The target is a TOPRIM nucleotidyl transferase/hydrolase domain-containing protein from Pseudomonadota: MHVISVDGTSFKRYFDLAKILKIRVAAIRDNDGAYQKTCVDNYADYIDPTIKIFADPDDQRSIFEICMCEDNKVACEDLFAAGRKKLTVQQYMLDNKAEAAFQLLDKKADVLVAPVYIQEAVAWIKQ

The starting binder is a 113-residue nanobody (VHH): EVQLVESGGGVVQPGGSLRLSCVASRIDISTDSMAWYRQTPGNQRDWLATITSFGTGNYADSVKGRFTVSRDNAKNTVYLQMNSLRPEDTALYYCRDNYNYYWGQGTLVTVSS

The predicted pose of the binder on its target:
Amino acid sequence: MHVISVDGTSFKRYFDLAKILKIRVAAIRDNDGAYQKTCVDNYADYIDPTIKIFADPDDQRSIFEICMCEDNKVACEDLFAAGRKKLTVQQYMLDNKAEAAFQLLDKKADVLVAPVYIQEAVAWIKQ
Amino acid sequence: EVQLVESGGGVVQPGGSLRLSCVASRIDISTDSMAWYRQTPGNQRDWLATITSFGTGNYADSVKGRFTVSRDNAKNTVYLQMNSLRPEDTALYYCRDNYNYYWGQGTLVTVSS
């Protein structure tokens, strides 16, 4: 399994390459508050047995950090509630994405739960 | 063969209500997000509503507050409750499996006095 970080919305070029190379590709992305438009309809021309897009289908779970905070409330509260002044834990994580991600992985790796759409992507690619 | 079959369409007066059903066969949709679209002649299919596998609904602005999507996983079925219907709601209504990209054949709704 190879993982590639793609800046922005460049998935379509990788889908073109995957078809040429005959390899399976799972794309994981945020839904940006509009799952049906951005994650389903946007890729209508790329439907292929080797290509699958995975995103949270709930428009309120618009980005990875919101999903992580909601799916790991206890861990996030433990790390970020104390001394975070008047911000909610979720707002702190959104304002401090890289630091929050580092602390979660450093201190809570054993108890973190990946959002379902990420778990589905991993399960699909390992088939 | 995998099928999504919509039903419940018909003719109704403005302000009326209809409930559409989408029954899946030869595929288990209980873990899939499902969607409703509609289409008028000469136009693209317009998205209306999406329901997550857990029952959370998302709606297009044009139908928010009037339409409600729901599901019964035991019956392998998704529903669209349409209230306060207007003449502009006249269309062919489709359901879609977002995970497997299947489409139904559509059910016609006509809102006319």

The site includes the target's helical residues Tyr35, Gln36, Val40 and Asp41, strand residue Lys52, and loop residues Ile47, Pro57, Asp58 and Asp59. The binder meets it with all three CDR loops and with framework residues Tyr37 and Trp47. Numbering runs sequentially along each chain and follows no antibody scheme.

All structures and binding effects here are computed rather than measured, and could be mistaken. Each mutant is made from, and compared with, the best design so far.

## Mutant 1: N58R+N98G

Is binding impaired by N58R+N98G?

Result: Yes, it is predicted to be severely impaired. In CDR2, Asn58 hydrogen-bonds to the backbone of target Pro57 and rests against Asp59. In CDR3, Asn98 hydrogen-bonds to target Gln36 and touches Tyr35 and Val40. The mutant cannot be placed reliably on the target, and either replacement could be responsible. The starting design stays.

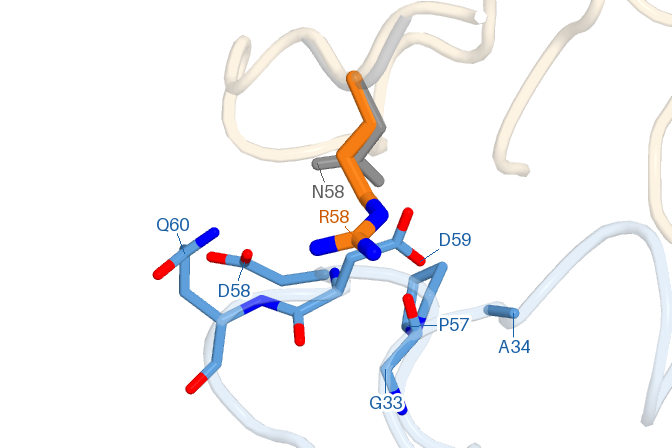
N58R is overlaid on the earlier design's pose, with the old side chain gray, the new one orange, and target residues including Pro57, Asp58 and Asp59 blue. These views use one predicted model apiece and draw its polar contacts as dashes; the discussion ignores those that don't recur across predictions.

## Mutant 2: T50F

In which direction, if any, does T50F move binding?

Result: Steeply downward, by prediction. Thr50 in CDR2 hydrogen-bonds to target Gln36, which binder Tyr37, Trp47 and Asn98 also contact. No dependable complex emerges with phenylalanine, which lacks the hydroxyl and probably crowds this cluster. Thr50 is kept.

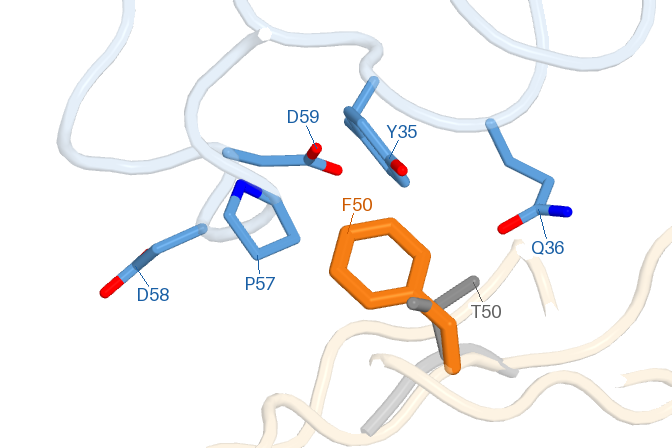
T50F is overlaid on the earlier pose near target Tyr35, Gln36 and Pro57.

## Mutant 3: S33W

What would you expect from applying S33W to the binder?

Result: Expect much weaker binding. Ser33 in CDR1 hydrogen-bonds to target Tyr35 and lies against Pro57. The mutant's contacts are uncertain, but tryptophan's double ring may fit poorly here, and it offers no hydroxyl. The mutation is dropped.

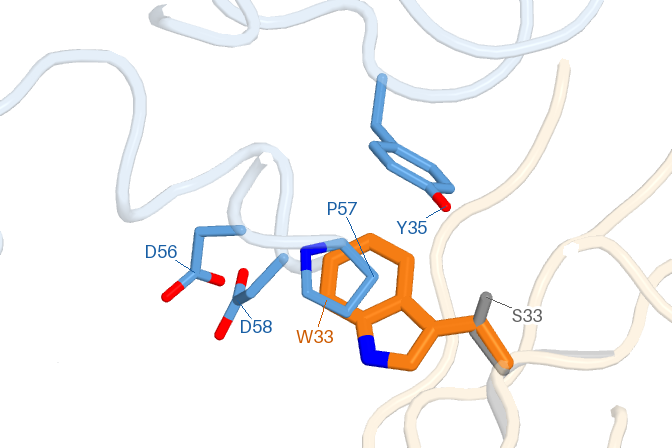
S33W is overlaid on the earlier pose beside target Tyr35 and Pro57.

## Mutant 4: N98G+Y99T

Would you expect N98G+Y99T to loosen the binder's hold?

Result: Yes, the modelled hold loosens greatly. Glycine removes the amide that bonds to target Gln36 and may make CDR3 floppier. Next door, threonine replaces Tyr99, which lies against target Lys52 and hydrogen-bonds to it through its own backbone. No reliable binding arrangement is found, and this pair does not separate the two effects. Neither mutation is kept.

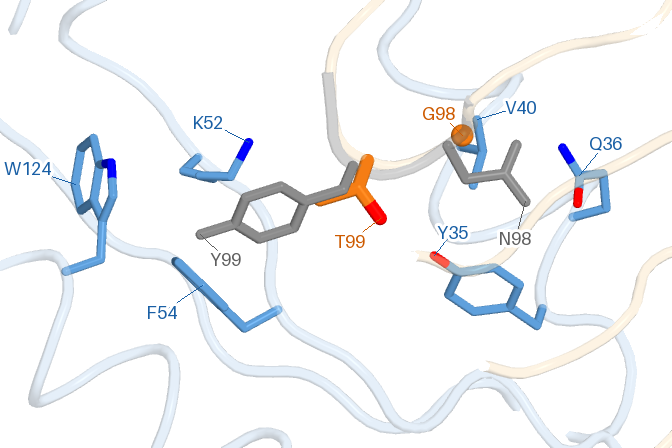
N98G+Y99T is overlaid on the earlier pose near target Tyr35, Gln36, Val40 and Lys52.

## Mutant 5: T50Y

Would you expect T50Y to help the binder engage the target?

Result: No, it is predicted to hinder engagement severely, leaving no convincing complex. Tyrosine has a hydroxyl, but carries it much farther from the backbone than threonine does. As with phenylalanine, the ring is probably too large for the space beside target Gln36. Thr50 stays.

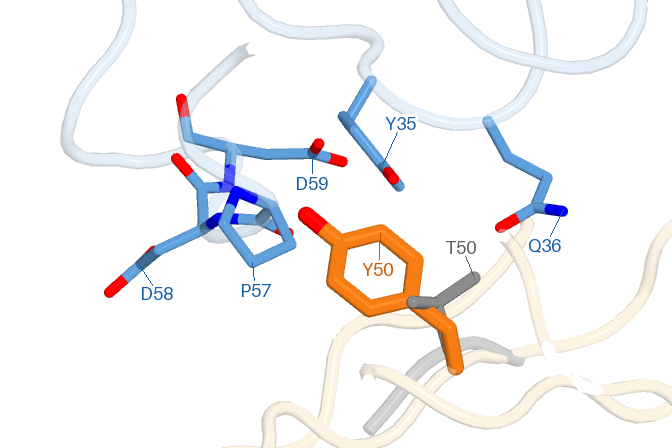
T50Y is overlaid on the earlier pose near target Tyr35, Gln36 and Pro57.

## Mutant 6: Y99T

Does Y99T alone raise binding?

Result: It doesn't; predicted binding falls sharply, even with binder Asn98 intact, and the binder's placement becomes uncertain. Threonine could in principle keep the backbone hydrogen bond to target Lys52, so the loss suggests that the side chain matters. A flat ring can cover lysine's hydrocarbon stem better than a short, branched group. Tyr99 is retained.

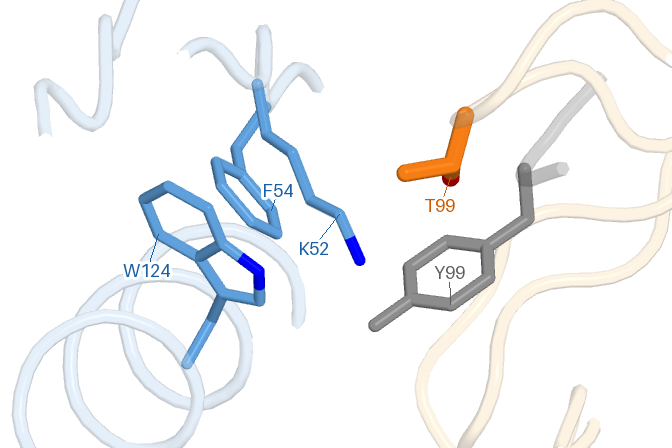
Y99T is shown with target Lys52, Phe54 and Trp124.

## Mutant 7: Y99Q

Is binding impaired by Y99Q?

Result: Yes, heavily, according to the prediction, which yields no trustworthy pose. Glutamine reaches farther than threonine, but it is flexible and polar, and probably cannot replace the broad surface that tyrosine presents to target Lys52. Tyr99 stays again.

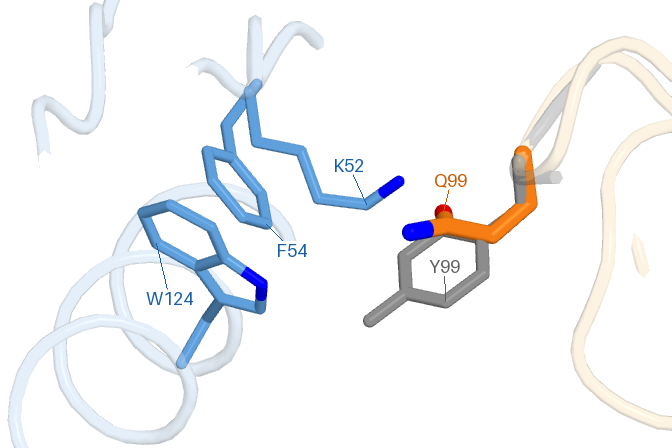
Y99Q is overlaid on the earlier pose near target Lys52, Phe54 and Trp124.

## Mutant 8: N58G

In which direction, if any, does N58G move binding?

Result: Downward: computed binding deteriorates greatly. Glycine leaves no side chain to meet the target loop from Pro57 to Asp59, and may also loosen CDR2. These reasons are tentative because the mutant has no well-defined position on the target. Asn58 is kept.

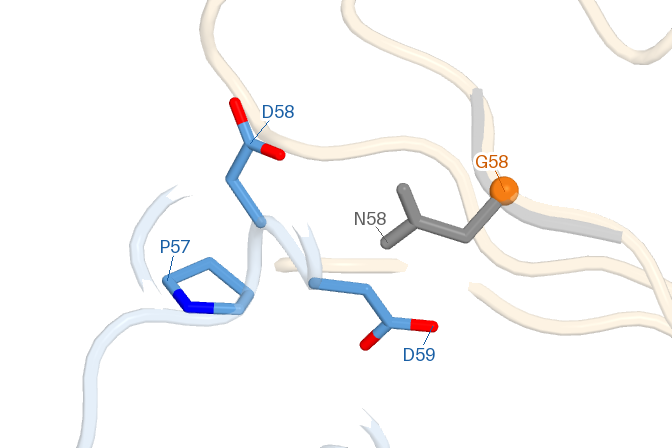
N58G is overlaid on the earlier pose beside target Pro57, Asp58 and Asp59.

## Mutant 9: N58D+Y101K

What would you expect from applying N58D+Y101K?

Result: Expect far weaker binding. Aspartate cannot donate asparagine's hydrogen bond to the backbone of target Pro57, and it brings negative charge toward target Asp58 and Asp59. In CDR3, lysine puts a charge where Tyr101 touches the nonpolar target Ile47. Either could hurt, and no reliable structure is available to decide. Both are discarded.

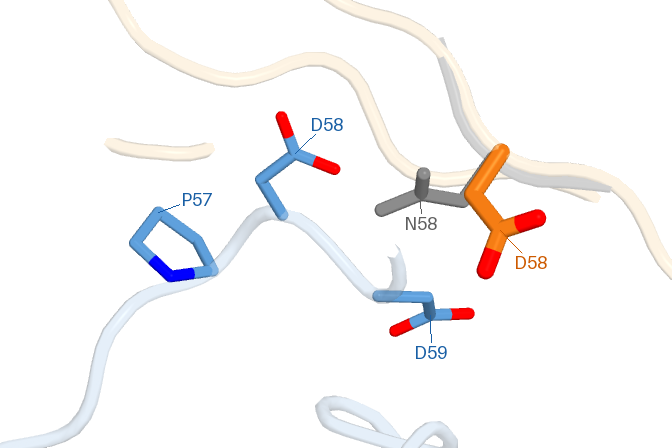
N58D is overlaid on the earlier pose beside target Pro57, Asp58 and Asp59.

## Mutant 10: S33Y+F54Y

Would you expect S33Y+F54Y to loosen the binder's hold?

Result: No, the predicted hold tightens. Binder Tyr33 gives up serine's hydrogen bond to target Tyr35, stays against Pro57, and now touches and hydrogen-bonds to Glu120. In CDR2, Phe54 has no steady contact, whereas Tyr54 rests on target Val116.

There are trades elsewhere. Binder Asn58 loses its bond to the backbone of target Pro57 but gains contact with target Asp58, which binder Thr52 no longer touches. Binder Tyr37 stops packing against target Asp41.

Reaching the helical residues Val116 and Glu120 plausibly outweighs these losses, though neither mutation can be credited alone. Both are carried forward in the new best design so far.

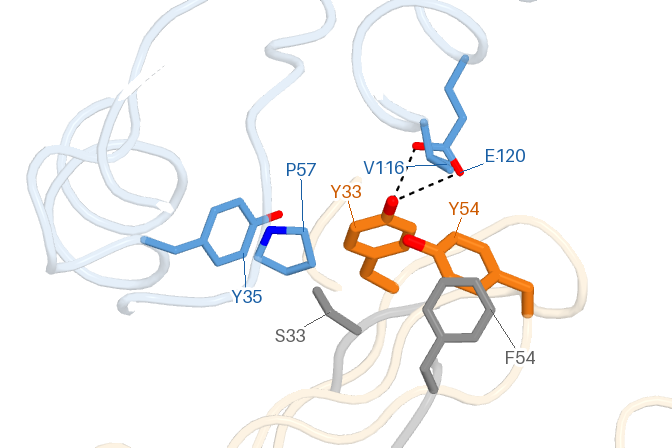
S33Y+F54Y is shown with target Tyr35, Pro57, Val116 and Glu120.

## Mutant 11: Y33D

Would you expect Y33D to help the binder engage the target?

Result: No, it is expected to hinder engagement greatly. Aspartate removes the ring lying on target Pro57 and the hydroxyl suited to bonding with Glu120. The new pose is unresolved, but repulsion from that glutamate may add to the loss. Tyr33 stays.

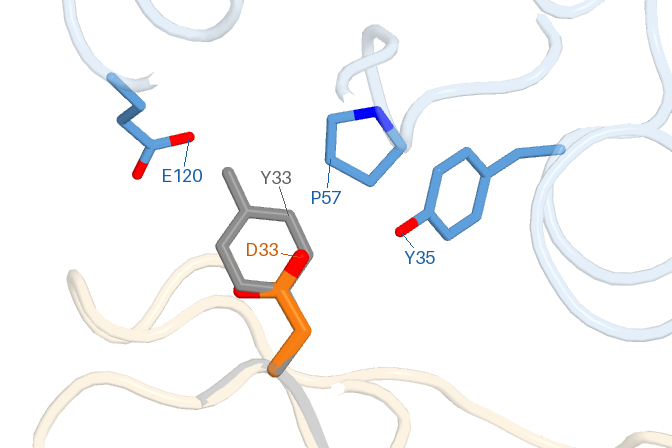
Y33D is overlaid on the earlier pose near target Tyr35, Pro57 and Glu120.

## Mutant 12: N58D

Does N58D alone raise binding?

Result: It doesn't; it lowers predicted binding sharply, and no credible complex emerges. Binder Asn58 now sits against target Pro57 and Asp58. Aspartate has nearly the same shape as asparagine, so its charge beside this acidic loop is the likely problem. Asn58 is retained.

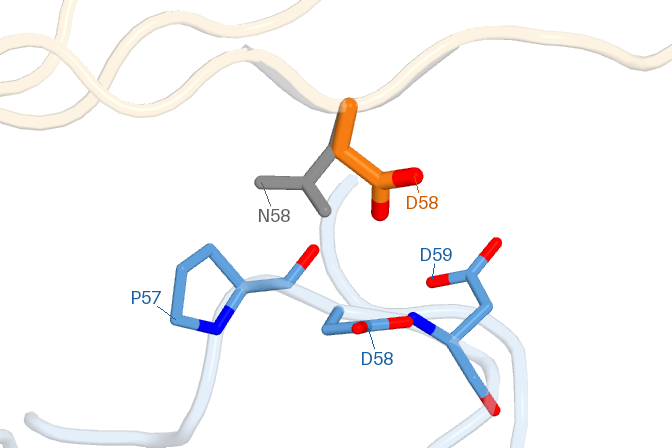
Binder mutation N58D is overlaid on the earlier pose beside target Pro57, Asp58 and Asp59.

## Mutant 13: N58M+Y101W

Is binding impaired by N58M+Y101W?

Result: Yes, modelled binding is greatly impaired. Methionine touches target Pro57 and Asp58, as asparagine does. In the best design so far, Tyr101 contacts target Val40 and Ile47 and hydrogen-bonds to the Val40 backbone. Tryptophan loses that bond but extends its contact to Asp41 and Ala44. Binder Asp32 also gains a salt bridge to target Lys52, and binder Ser53 a hydrogen bond to target Glu120.

These contacts do not explain so large a decline. Neither mutation is kept.

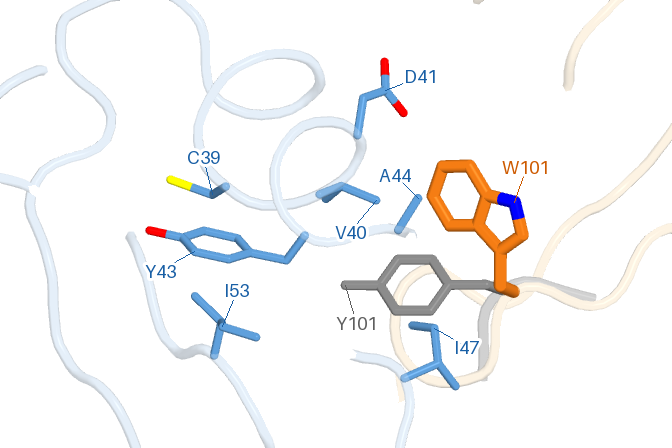
Y101W is shown with target Val40, Asp41, Ala44 and Ile47.

## Mutant 14: A35K+Y99L

In which direction, if any, does A35K+Y99L move binding?

Result: Far downward, in the prediction, with no settled pose. Ala35 in CDR1 only grazes target Gln36, and a long, charged lysine may crowd that spot. Leucine removes the aromatic ring beside target Lys52, as threonine and glutamine do, but its share of the loss is unknown. Both are dropped.

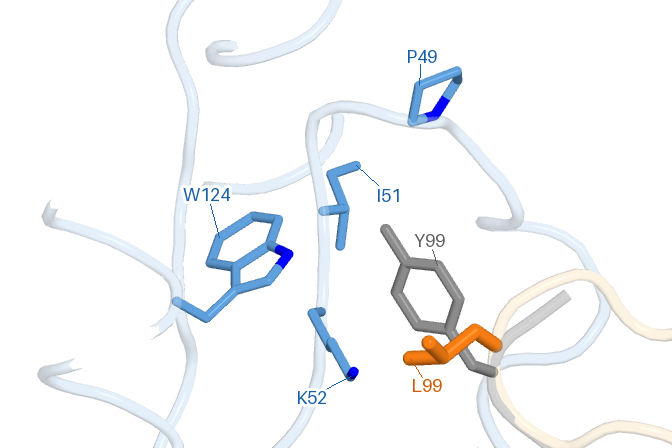
Y99L is overlaid on the earlier pose near target Pro49, Lys52 and Trp124.

## Mutant 15: T50V+Y101K

What would you expect from applying T50V+Y101K?

Result: Expect much weaker binding. Valine matches threonine's shape but cannot make its hydrogen bond to target Gln36, while lysine replaces the ring beside target Val40 and Ile47 with a charged chain. The new contacts cannot be trusted, and the blame cannot be divided. Neither mutation is kept.

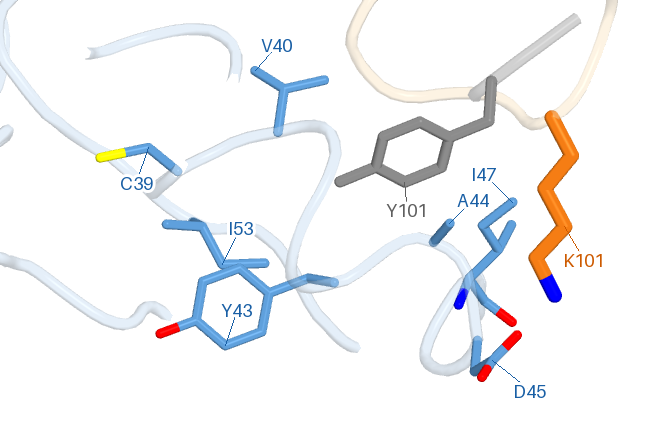
Y101K is overlaid on the earlier pose near target Val40, Ala44 and Ile47.

## Mutant 16: Y101G

Would you expect Y101G to loosen the binder's hold?

Result: No, it is predicted to tighten it. Glycine gives up tyrosine's hydrogen bond and packing with target Val40 and only brushes Ile47. Meanwhile, binder Tyr99 gains a hydrogen bond to the backbone of target Pro49. Removing bulk may let CDR3 settle more favorably, which would also fit the poor showing of the pairs containing Lys101 or Trp101. Y101G is carried forward.

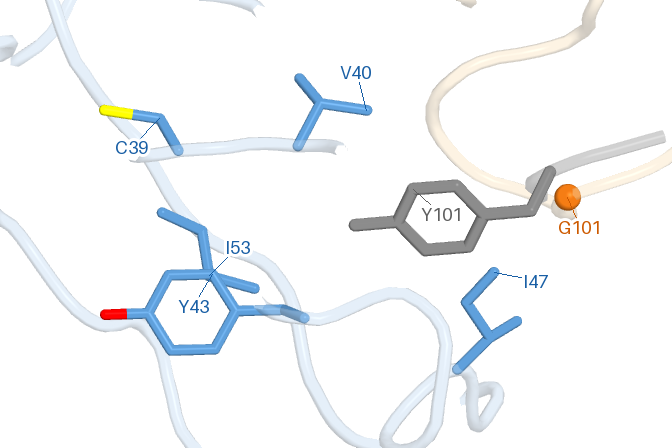
Y101G is shown with target Val40, Tyr43 and Ile47.

## What this target wants

The best design overall is S33Y+F54Y+Y101G, predicted to bind far better than the start, with a confidently modelled interface: EVQLVESGGGVVQPGGSLRLSCVASRIDISTDYMAWYRQTPGNQRDWLATITSYGTGNYADSVKGRFTVSRDNAKNTVYLQMNSLRPEDTALYYCRDNYNGYWGQGTLVTVSS

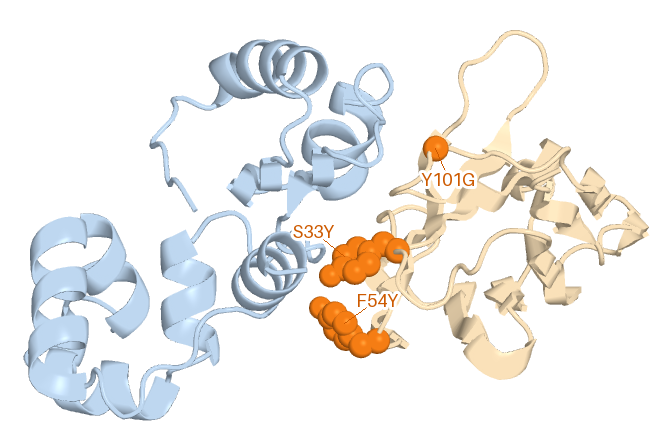
The final complex is shown with the target pale blue, the binder pale orange, and the side chains that differ from the start as orange spheres.

The predictions favor a polar center around target Gln36 and Asp41. Binder Tyr37, Thr50 and Asn98 hydrogen-bond to Gln36, and Trp47 lies against it. Target Asp41 takes a hydrogen bond from binder Tyr37 and a salt bridge from Arg96. Tyr37, Trp47 and Arg96 are never mutated, and Asn98 changes only in pairs, so their importance rests mainly on the modelled contacts.

Around that center, the predictions favor tyrosines at binder positions 33 and 54, reaching target Glu120 and Val116 respectively, and at 99, against Lys52. They also favor a neutral asparagine at 58 beside the acidic loop, a small hydroxyl-bearing threonine at 50, and glycine at 101.

They argue against aromatic rings at binder position 50, tryptophan or aspartate at 33, glycine or aspartate at 58, and losing the ring at 99. Added contacts alone are a poor guide here: one mutant gains them and is predicted to bind far worse, while another sheds a side chain and improves.